# Reading an antibody interface on SdhE

A tryptophan sits on a helix of our target, the FAD assembly factor SdhE from Granulosicoccus, with arginines close by. What should an antibody Fv offer such a surface? Every structure here is computed, and every verdict on binding comes from a prediction rather than a measurement.

Target sequence: MNVEAEKLSKLRWRCRRGMRELDQAMRAYLDDHYVAASADEQALFEELQDLQDPDLFKLISGKAKEARYQIILDKMSFTLASRT

Starting Fv: VH: QVQLQQPGADLVRPGVSVKLSCKASGYTFTDSEINWVKQRPGQGLEWIGMIHFIDGDTRLSQKFKDKATLTVDKSSSTAYMQLSSPTSEDSAVYYCAREDVEKDILDYWGQGTLVTVSA VL: DIVLTQSPASLTVSLGQRATISCRASKSITNSIDNFLEWYQQKPGQPPKLLIYRASNLASGIPARFSGSGSRTDFTLTINPVEADDVATYYCQQDFKLPLTFGGGTKLEIK

Backbone model:
Amino acid sequence: MNVEAEKLSKLRWRCRRGMRELDQAMRAYLDDHYVAASADEQALFEELQDLQDPDLFKLISGKAKEARYQIILDKMSFTLASRT
Amino acid sequence: QVQLQQPGADLVRPGVSVKLSCKASGYTFTDSEINWVKQRPGQGLEWIGMIHFIDGDTRLSQKFKDKATLTVDKSSSTAYMQLSSPTSEDSAVYYCAREDVEKDILDYWGQGTLVTVSA
Amino acid sequence: DIVLTQSPASLTVSLGQRATISCRASKSITNSIDNFLEWYQQKPGQPPKLLIYRASNLASGIPARFSGSGSRTDFTLTINPVEADDVATYYCQQDFKLPLTFGGGTKLEIK
Repeated sequence: MNVEAEKLSKLRWRCRRGMRELDQAMRAYLDDHYVAASADEQALFEELQDLQDPDLFKLISGKAKEARYQIILDKMSFTLASRT
Repeated sequence: QVQLQQPGADLVRPGVSVKLSCKASGYTFTDSEINWVKQRPGQGLEWIGMIHFIDGDTRLSQKFKDKATLTVDKSSSTAYMQLSSPTSEDSAVYYCAREDVEKDILDYWGQGTLVTVSA
Repeated sequence: DIVLTQSPASLTVSLGQRATISCRASKSITNSIDNFLEWYQQKPGQPPKLLIYRASNLASGIPARFSGSGSRTDFTLTINPVEADDVATYYCQQDFKLPLTFGGGTKLEIK
């Protein structure tokens, strides 16, 4: 397995938070947007994966706002809406 | 074709740790997780935990945190579960099961290993 | 943890009749996208076999006489018509939240 494929597998595992709302949002971004994103945006997504689940949930659910993550959060929301 | 190979049985003395194997073939196992499930004779199913092949990182049921240790060997495509300090309560069939990459459902199961802890 | 309660614990039916098995979750296992409940069939000496995923979708190779329905906390597996090969124990399982949990099982017998 090459280095890029191994990185994507690790990122996909880190999307598995153990609660479907978080898992689905994180997976949606990774599957549809991460590879094509700029290096800066990719780093912000990886930073989101480092958050604790309560903080991540607040951002994904819209209960908290953080401007620098908003482009990623909007892509999560848009992608999930297009799948329903 | 997806296969998960498990030894059929293992006879274990109390207190002597046992390591169960689950050899995966027929799919790209490094893109998915292996789950472990316990079933006592004549009883229902209990989830033990899951492991990611690339990282060796795990999610364990709280009930099994001090009982089960999950590991992988990427070179042999094999997942392992070690039972520490076995007692008669650990006598059961232990299944490994693959999570489907897209749906995260347990679509393929091994045949199970019957662990018998003798006095 | 999400507790799944199956009923009945055992069920006896005649060949050709309908069998209905219930699974109730202690919390909703449904979101805006899916219902996160699976059904498995297990015969003695065999591993569980996936029948239904996401409450209502047939797994590959499963006959259409198996169907699933329900949402939120109440789910049903239906076998219609029941055939001799259906003698087994049936389990529901949720994958909405870790830890994964299973129902207690329903044993189906033919009279």

Numbering runs sequentially along each chain. Binder residues carry VH or VL; all others, including that tryptophan, W13, are the target's. Each trial is compared with the parent sequence, the best design so far.

## 1. VH H52->N

Problem: VH H52, in CDR-H2, packs against W13 and hydrogen-bonds to the side chain and backbone of S9. For predicted binding, is VH H52->N an upgrade or a downgrade?

Solution: A downgrade, and the variant cannot be placed on the target with confidence. Asparagine can hydrogen-bond, but it is shorter and has no ring, so it probably cannot serve both S9 and W13. Histidine stays.

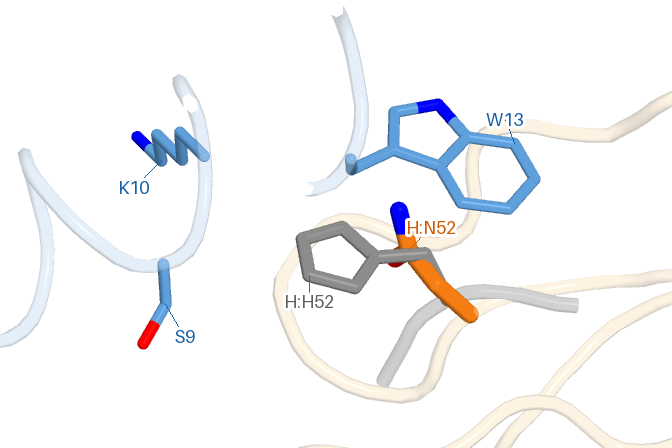
VH H52->N beside S9, K10 and W13, with the old side chain gray, the new one orange and target residues blue. Throughout, dashed lines are the polar contacts of just the one model drawn; the text counts only contacts that most of the models share.

## 2. VL F36->W

Problem: VL F36, in CDR-L1, lies against R20. What would you expect from VL F36->W?

Solution: Expect roughly unchanged binding. Tryptophan keeps the R20 contact and also reaches Q24. Either aromatic face can plausibly cover an arginine, and the extra area brings no clear benefit. We keep phenylalanine.

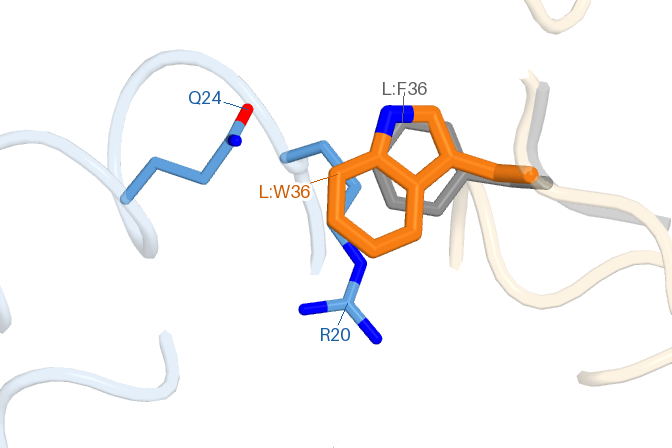
VL F36->W with R20 and Q24.

## 3. VL L98->F

Problem: VL L98, in CDR-L3, rests on G18, and their backbones share a hydrogen bond. Is predicted binding enhanced by VL L98->F?

Solution: Yes, enhanced. Phenylalanine preserves both interactions and extends to R16. Glycine leaves the target's backbone exposed, and a broad, flat ring probably covers this loop better than leucine does. The mutation enters the parent sequence.

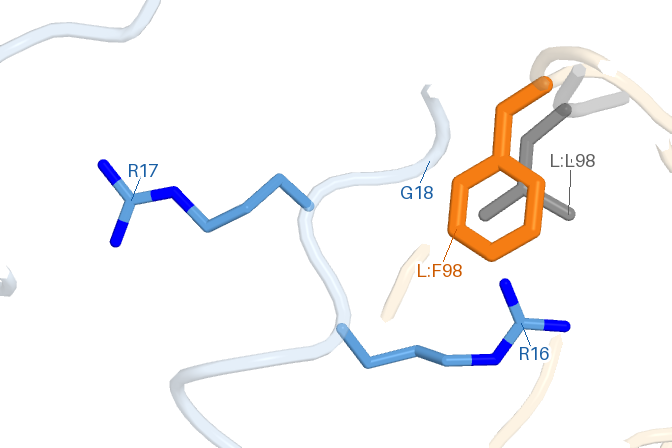
VL L98->F with R16, R17 and G18.

## 4. VL F36->L

Problem: Return to VL F36 and its contact with R20. Would you expect VL F36->L to destabilise the complex?

Solution: Yes, the complex is likely destabilised. Leucine still touches R20, but VL F96 no longer does, and new polar contacts from VL D34 to Q24 and VL D95 to R16 do not compensate. Since tryptophan is tolerated, R20 seems to prefer an aromatic face, which can attract its positive charge. Phenylalanine remains.

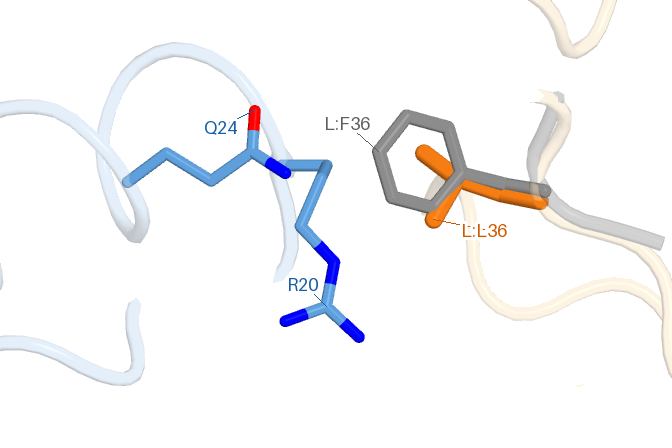
VL F36->L with R20 and Q24.

## 5. VH E33->Y

Problem: VH E33, in CDR-H1, sets an acidic side chain against W13. Is VH E33->Y a predicted upgrade?

Solution: Yes, an upgrade. Tyrosine packs against both W13 and R16, and VH T30 and VH H52 settle against S9, although VH D104 loses its salt bridge to R27. An aromatic ring is probably a better neighbour for tryptophan than a carboxylate, which is costly to shield from water. We carry tyrosine forward.

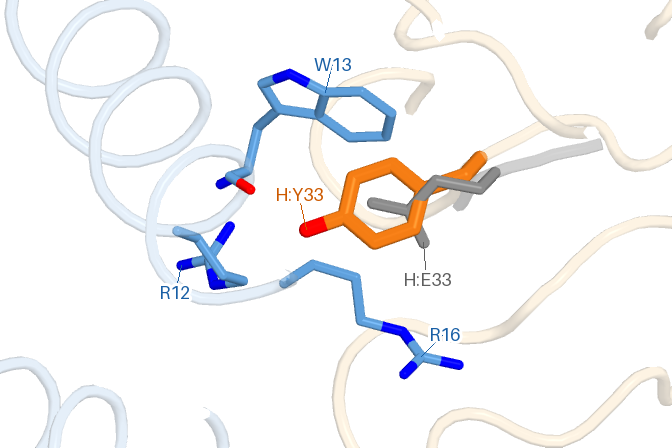
VH E33->Y with R12, W13 and R16.

## 6. VL S32->T

Problem: VL S32, in CDR-L1, only grazes T84, the target's last residue. Does the prediction make VL S32->T an upgrade or a downgrade?

Solution: Neither; a sideways move. Threonine is just as loosely associated with T84, so its added methyl group probably has little to press against. Serine stays.

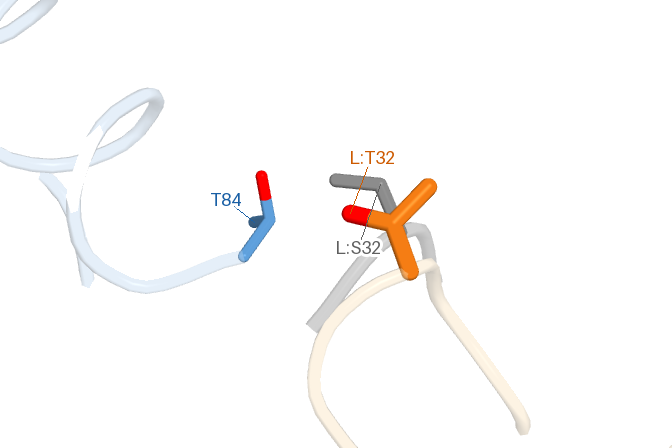
VL S32->T with T84.

## 7. VH T30->F

Problem: VH T30, in CDR-H1, touches M1 and S9 and hydrogen-bonds through its backbone to S9 and R12. What would you expect from VH T30->F?

Solution: Expect about the same binding. Phenylalanine retains only the M1 contact, while VH D104 regains R27. The changes may offset each other, or this edge of the site may contribute little. The parent sequence is unchanged.

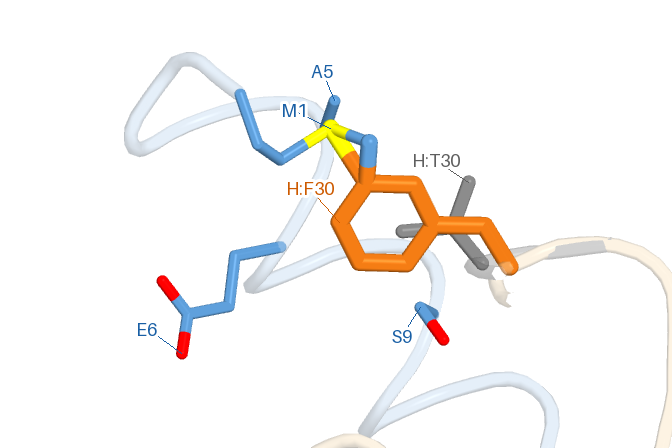
VH T30->F with M1, A5, E6 and S9.

## 8. VH Y33->K, VH R59->A and VL F36->M

Problem: VH Y33 covers W13 and R16. VH R59, in CDR-H2, packs against W13 and hydrogen-bonds to the backbones of W13 and R16. VL F36 covers R20. Is predicted binding enhanced by VH Y33->K, VH R59->A and VL F36->M together?

Solution: No, greatly diminished, and no reliable pose emerges. Lysine could repel R16, alanine cannot supply arginine's hydrogen bonds, and methionine offers R20 no ring. Each is a plausible cause, but the trial cannot separate them. None is kept.

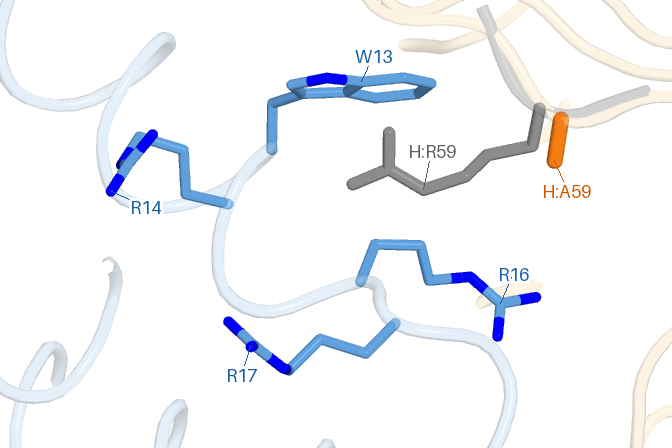
VH R59->A with W13, R14, R16 and R17, the variant laid onto the parent's pose.

## 9. VH D57->Y

Problem: VH D57, in CDR-H2, both touches W13 and hydrogen-bonds to it. Would you expect VH D57->Y to destabilise the complex?

Solution: Yes, it is likely destabilised, and by a large margin. Tyrosine merely brushes W13 and R14. VH R59 shifts from the backbone of W13 toward R17, and VH H52 loses contact with K10. Aspartate probably accepts a hydrogen bond from the tryptophan's ring NH, in a spot where a bulky replacement unsettles its neighbours. We retain aspartate.

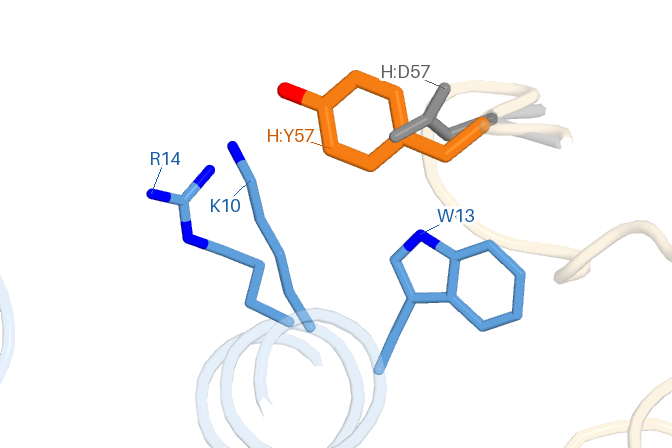
VH D57->Y with K10, W13 and R14.

## 10. VL F98->D

Problem: VL F98 now spreads across R16, R17 and G18, with its backbone bonded to G18. Is VL F98->D a predicted upgrade?

Solution: No, a downgrade. Aspartate keeps the G18 interactions and forms a salt bridge with R16, but leaves R17. Elsewhere, VH D57 and VH R59 lose their hydrogen bonds to W13, and VH R59 ends up near the like-charged R16. As with leucine, the comparison suggests that covering this loop is what counts. Phenylalanine stays.

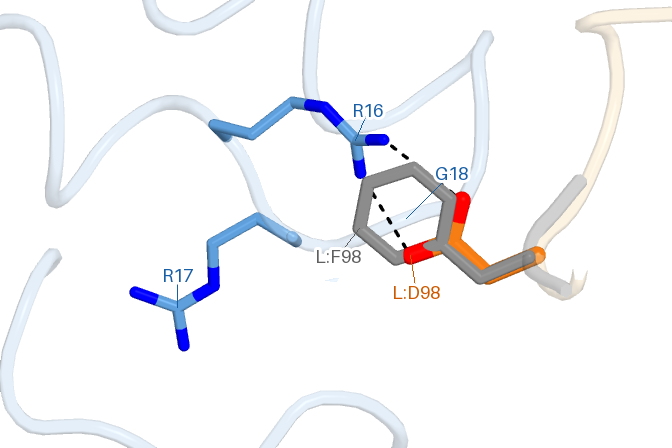
VL F98->D with R16, R17 and G18.

## 11. VL F96->L

Problem: VL F96, in CDR-L3, packs against R20, and their backbones are hydrogen-bonded. For modelled binding, is VL F96->L an upgrade or a downgrade?

Solution: Neither. Leucine preserves both interactions. The backbone bond needs no particular side chain, and a nonpolar one without a ring apparently suffices here, unlike at VL 36. The parent sequence stands.

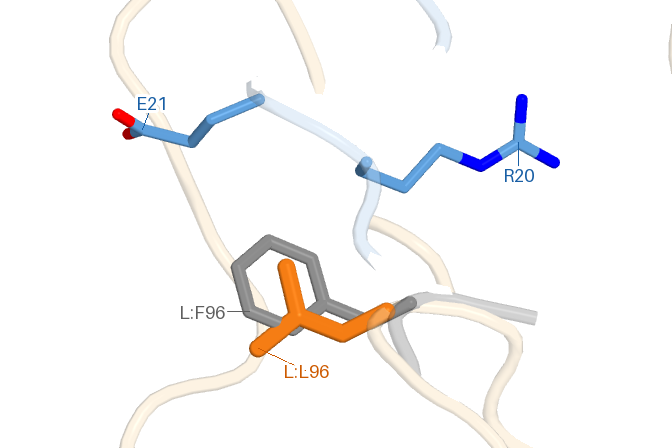
VL F96->L with R20 and E21.

## 12. VH D104->E

Problem: VH D104, in CDR-H3, lies against R16 and forms salt bridges with R16 and R20. What would you expect from VH D104->E?

Solution: Expect stronger binding, probably. Glutamate packs against R16 and R20 and pairs with R20 and R27, despite approaching the acidic D23. VL F36 also reaches Q24, while VH Y33 loses R16. The extra methylene likely lets the same charge sit more comfortably among the arginines. Glutamate joins the parent sequence.

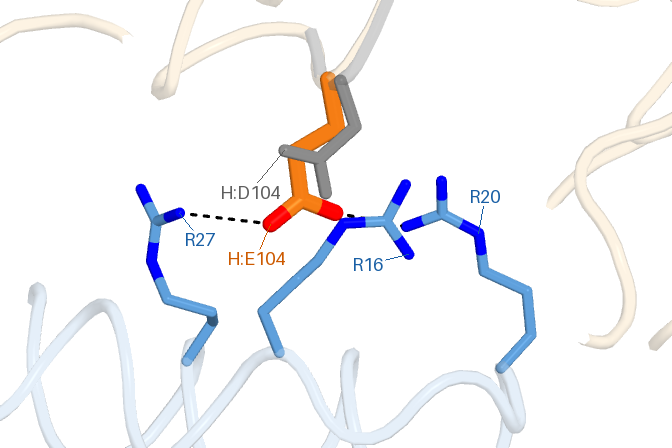
VH D104->E with R16, R20 and R27.

## 13. VL K97->N

Problem: VL K97, in CDR-L3, makes only glancing contact with G18. Is predicted binding enhanced by VL K97->N?

Solution: No, essentially unaltered. Asparagine skims G18, M19 and R20 without engaging them firmly. Removing a positive charge near arginines might seem helpful, but this side chain is probably too peripheral. Lysine stays in the parent sequence.

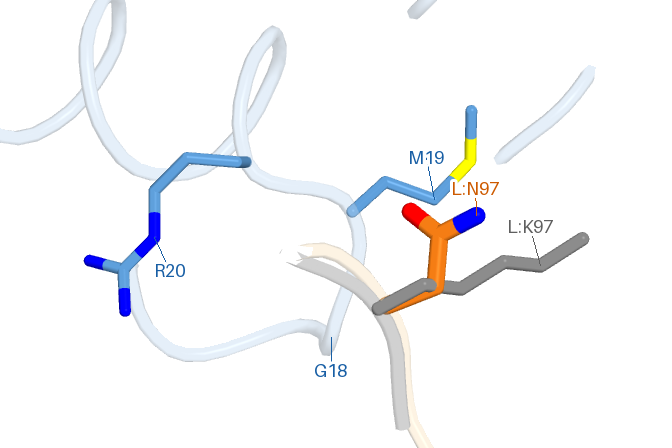
VL K97->N with G18, M19 and R20.

## 14. VH T30->N, VL N31->F and VL K97->N

Problem: VH T30 now touches M1, A5 and S9, with a backbone hydrogen bond to R12. VL N31, in CDR-L1, hydrogen-bonds to Q24, and VL K97 grazes G18. Would you expect VH T30->N, VL N31->F and VL K97->N together to destabilise the complex?

Solution: No, the complex is likely stabilised. VL F31 packs against E21, Q24 and L80, VH N30 keeps only M1, and VL N97 remains marginal. Elsewhere, VL I33 moves from Q24 to T84, and VH K74 loses its salt bridge to E6. Burying surface around L80 is an attractive explanation, and VL K97->N does little alone, but no single mutation can be credited. All three are carried forward.

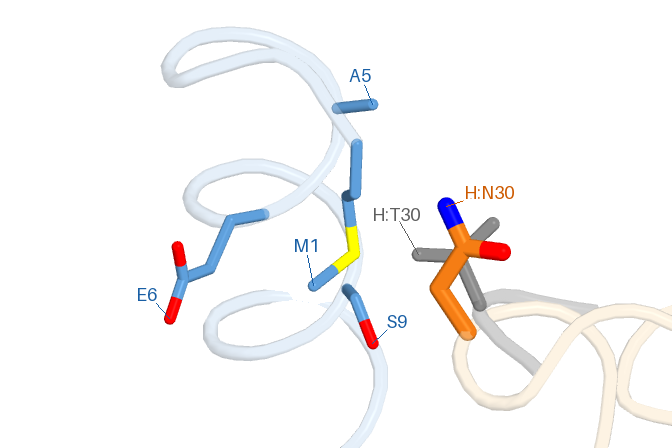
VH T30->N with M1, A5, E6 and S9.

## 15. VH D57->S, VL F31->Y and VL F36->G

Problem: VH D57 hydrogen-bonds to W13, VL F31 covers E21, Q24 and L80, and VL F36 covers R20 and Q24. Is combining VH D57->S, VL F31->Y and VL F36->G a predicted upgrade?

Solution: No, a downgrade. Serine touches W13 without the hydrogen bond, tyrosine trades L80 for R20, and glycine makes no lasting contact. The backbone of VL D95 also releases R20. The losses at VH 57 and VL 36 echo earlier trials, though we cannot apportion the blame. All three are dropped.

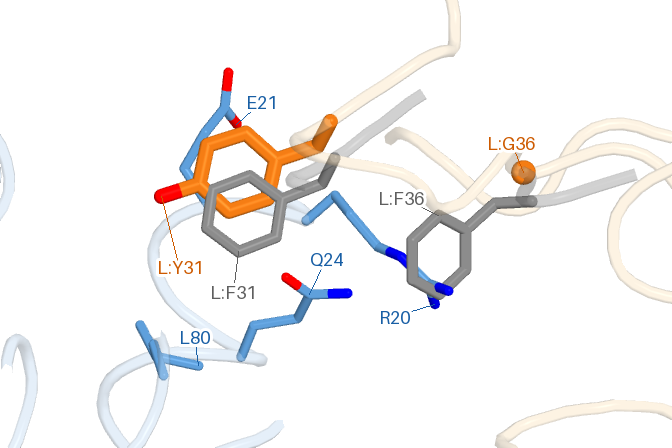
VL F31->Y and VL F36->G with R20, E21, Q24 and L80.

## 16. VL D95->G

Problem: VL D95, in CDR-L3, forms salt bridges with R16 and R20 and a backbone hydrogen bond to R20. For predicted binding, is VL D95->G an upgrade or a downgrade?

Solution: Neither; a sideways move. Glycine keeps the backbone bond and forfeits the salt bridges. The contacts do not explain why this costs so little; perhaps VH E99 and VH E104 already satisfy those arginines. Aspartate stays.

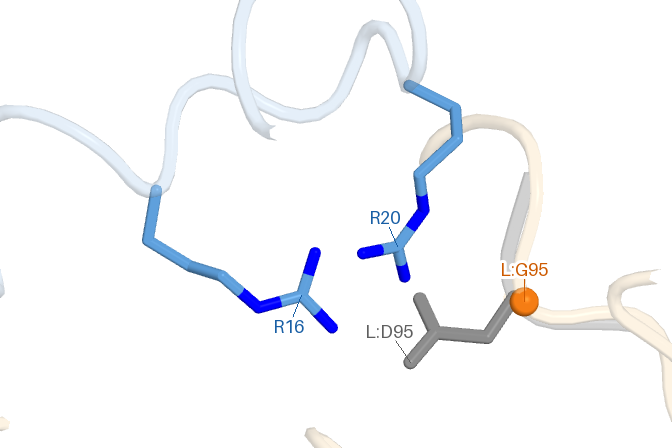
VL D95->G with R16 and R20.

## What this target wants

The best design comes from trial 14 and carries VH T30->N, VH E33->Y, VH D104->E, VL N31->F, VL K97->N and VL L98->F. It has a confidently modelled interface and is predicted to bind far better than the starting Fv.

Final Fv: VH: QVQLQQPGADLVRPGVSVKLSCKASGYTFNDSYINWVKQRPGQGLEWIGMIHFIDGDTRLSQKFKDKATLTVDKSSSTAYMQLSSPTSEDSAVYYCAREDVEKEILDYWGQGTLVTVSA VL: DIVLTQSPASLTVSLGQRATISCRASKSITFSIDNFLEWYQQKPGQPPKLLIYRASNLASGIPARFSGSGSRTDFTLTINPVEADDVATYYCQQDFNFPLTFGGGTKLEIK

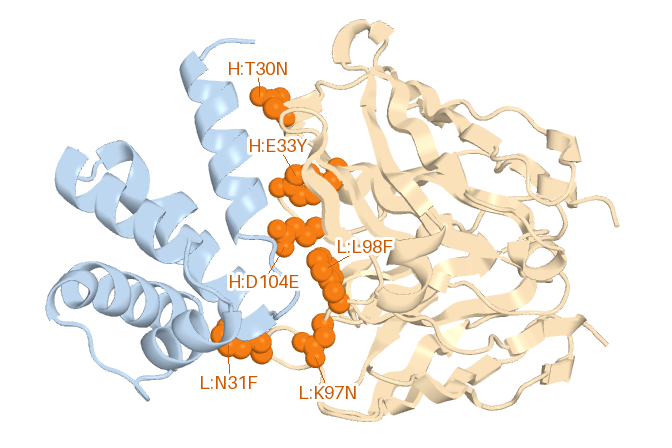
The whole final complex, with the target pale blue, the binder pale orange and side chains that differ from the start as orange spheres.

Around W13, the predictions favor tyrosine at VH 33, histidine at VH 52 and aspartate at VH 57, combining ring contacts with well-placed hydrogen bonds. VH R59 bonds to the target's backbone here, although it is never tested alone.

Along the arginines, they favor phenylalanine at VL 98 over the R16–G18 loop, an aromatic ring at VL 36 against R20, and glutamate at VH 104 among R16, R20 and R27. Phenylalanine at VL 31 extends the interface to L80, with support only from combined mutations. VH 30 and VL 32, 95, 96 and 97 tolerate the replacements tried, and the backbone bonds from VL 95 and 96 to R20 survive mutation at those positions.

The predictions argue against shrinking VH 52, putting a bulky ring at VH 57, or removing the ring at VL 36 or VL 98. Above all, they discourage adding an acid simply because an arginine is near: at VL 98, aromatic packing is favored even over a salt bridge.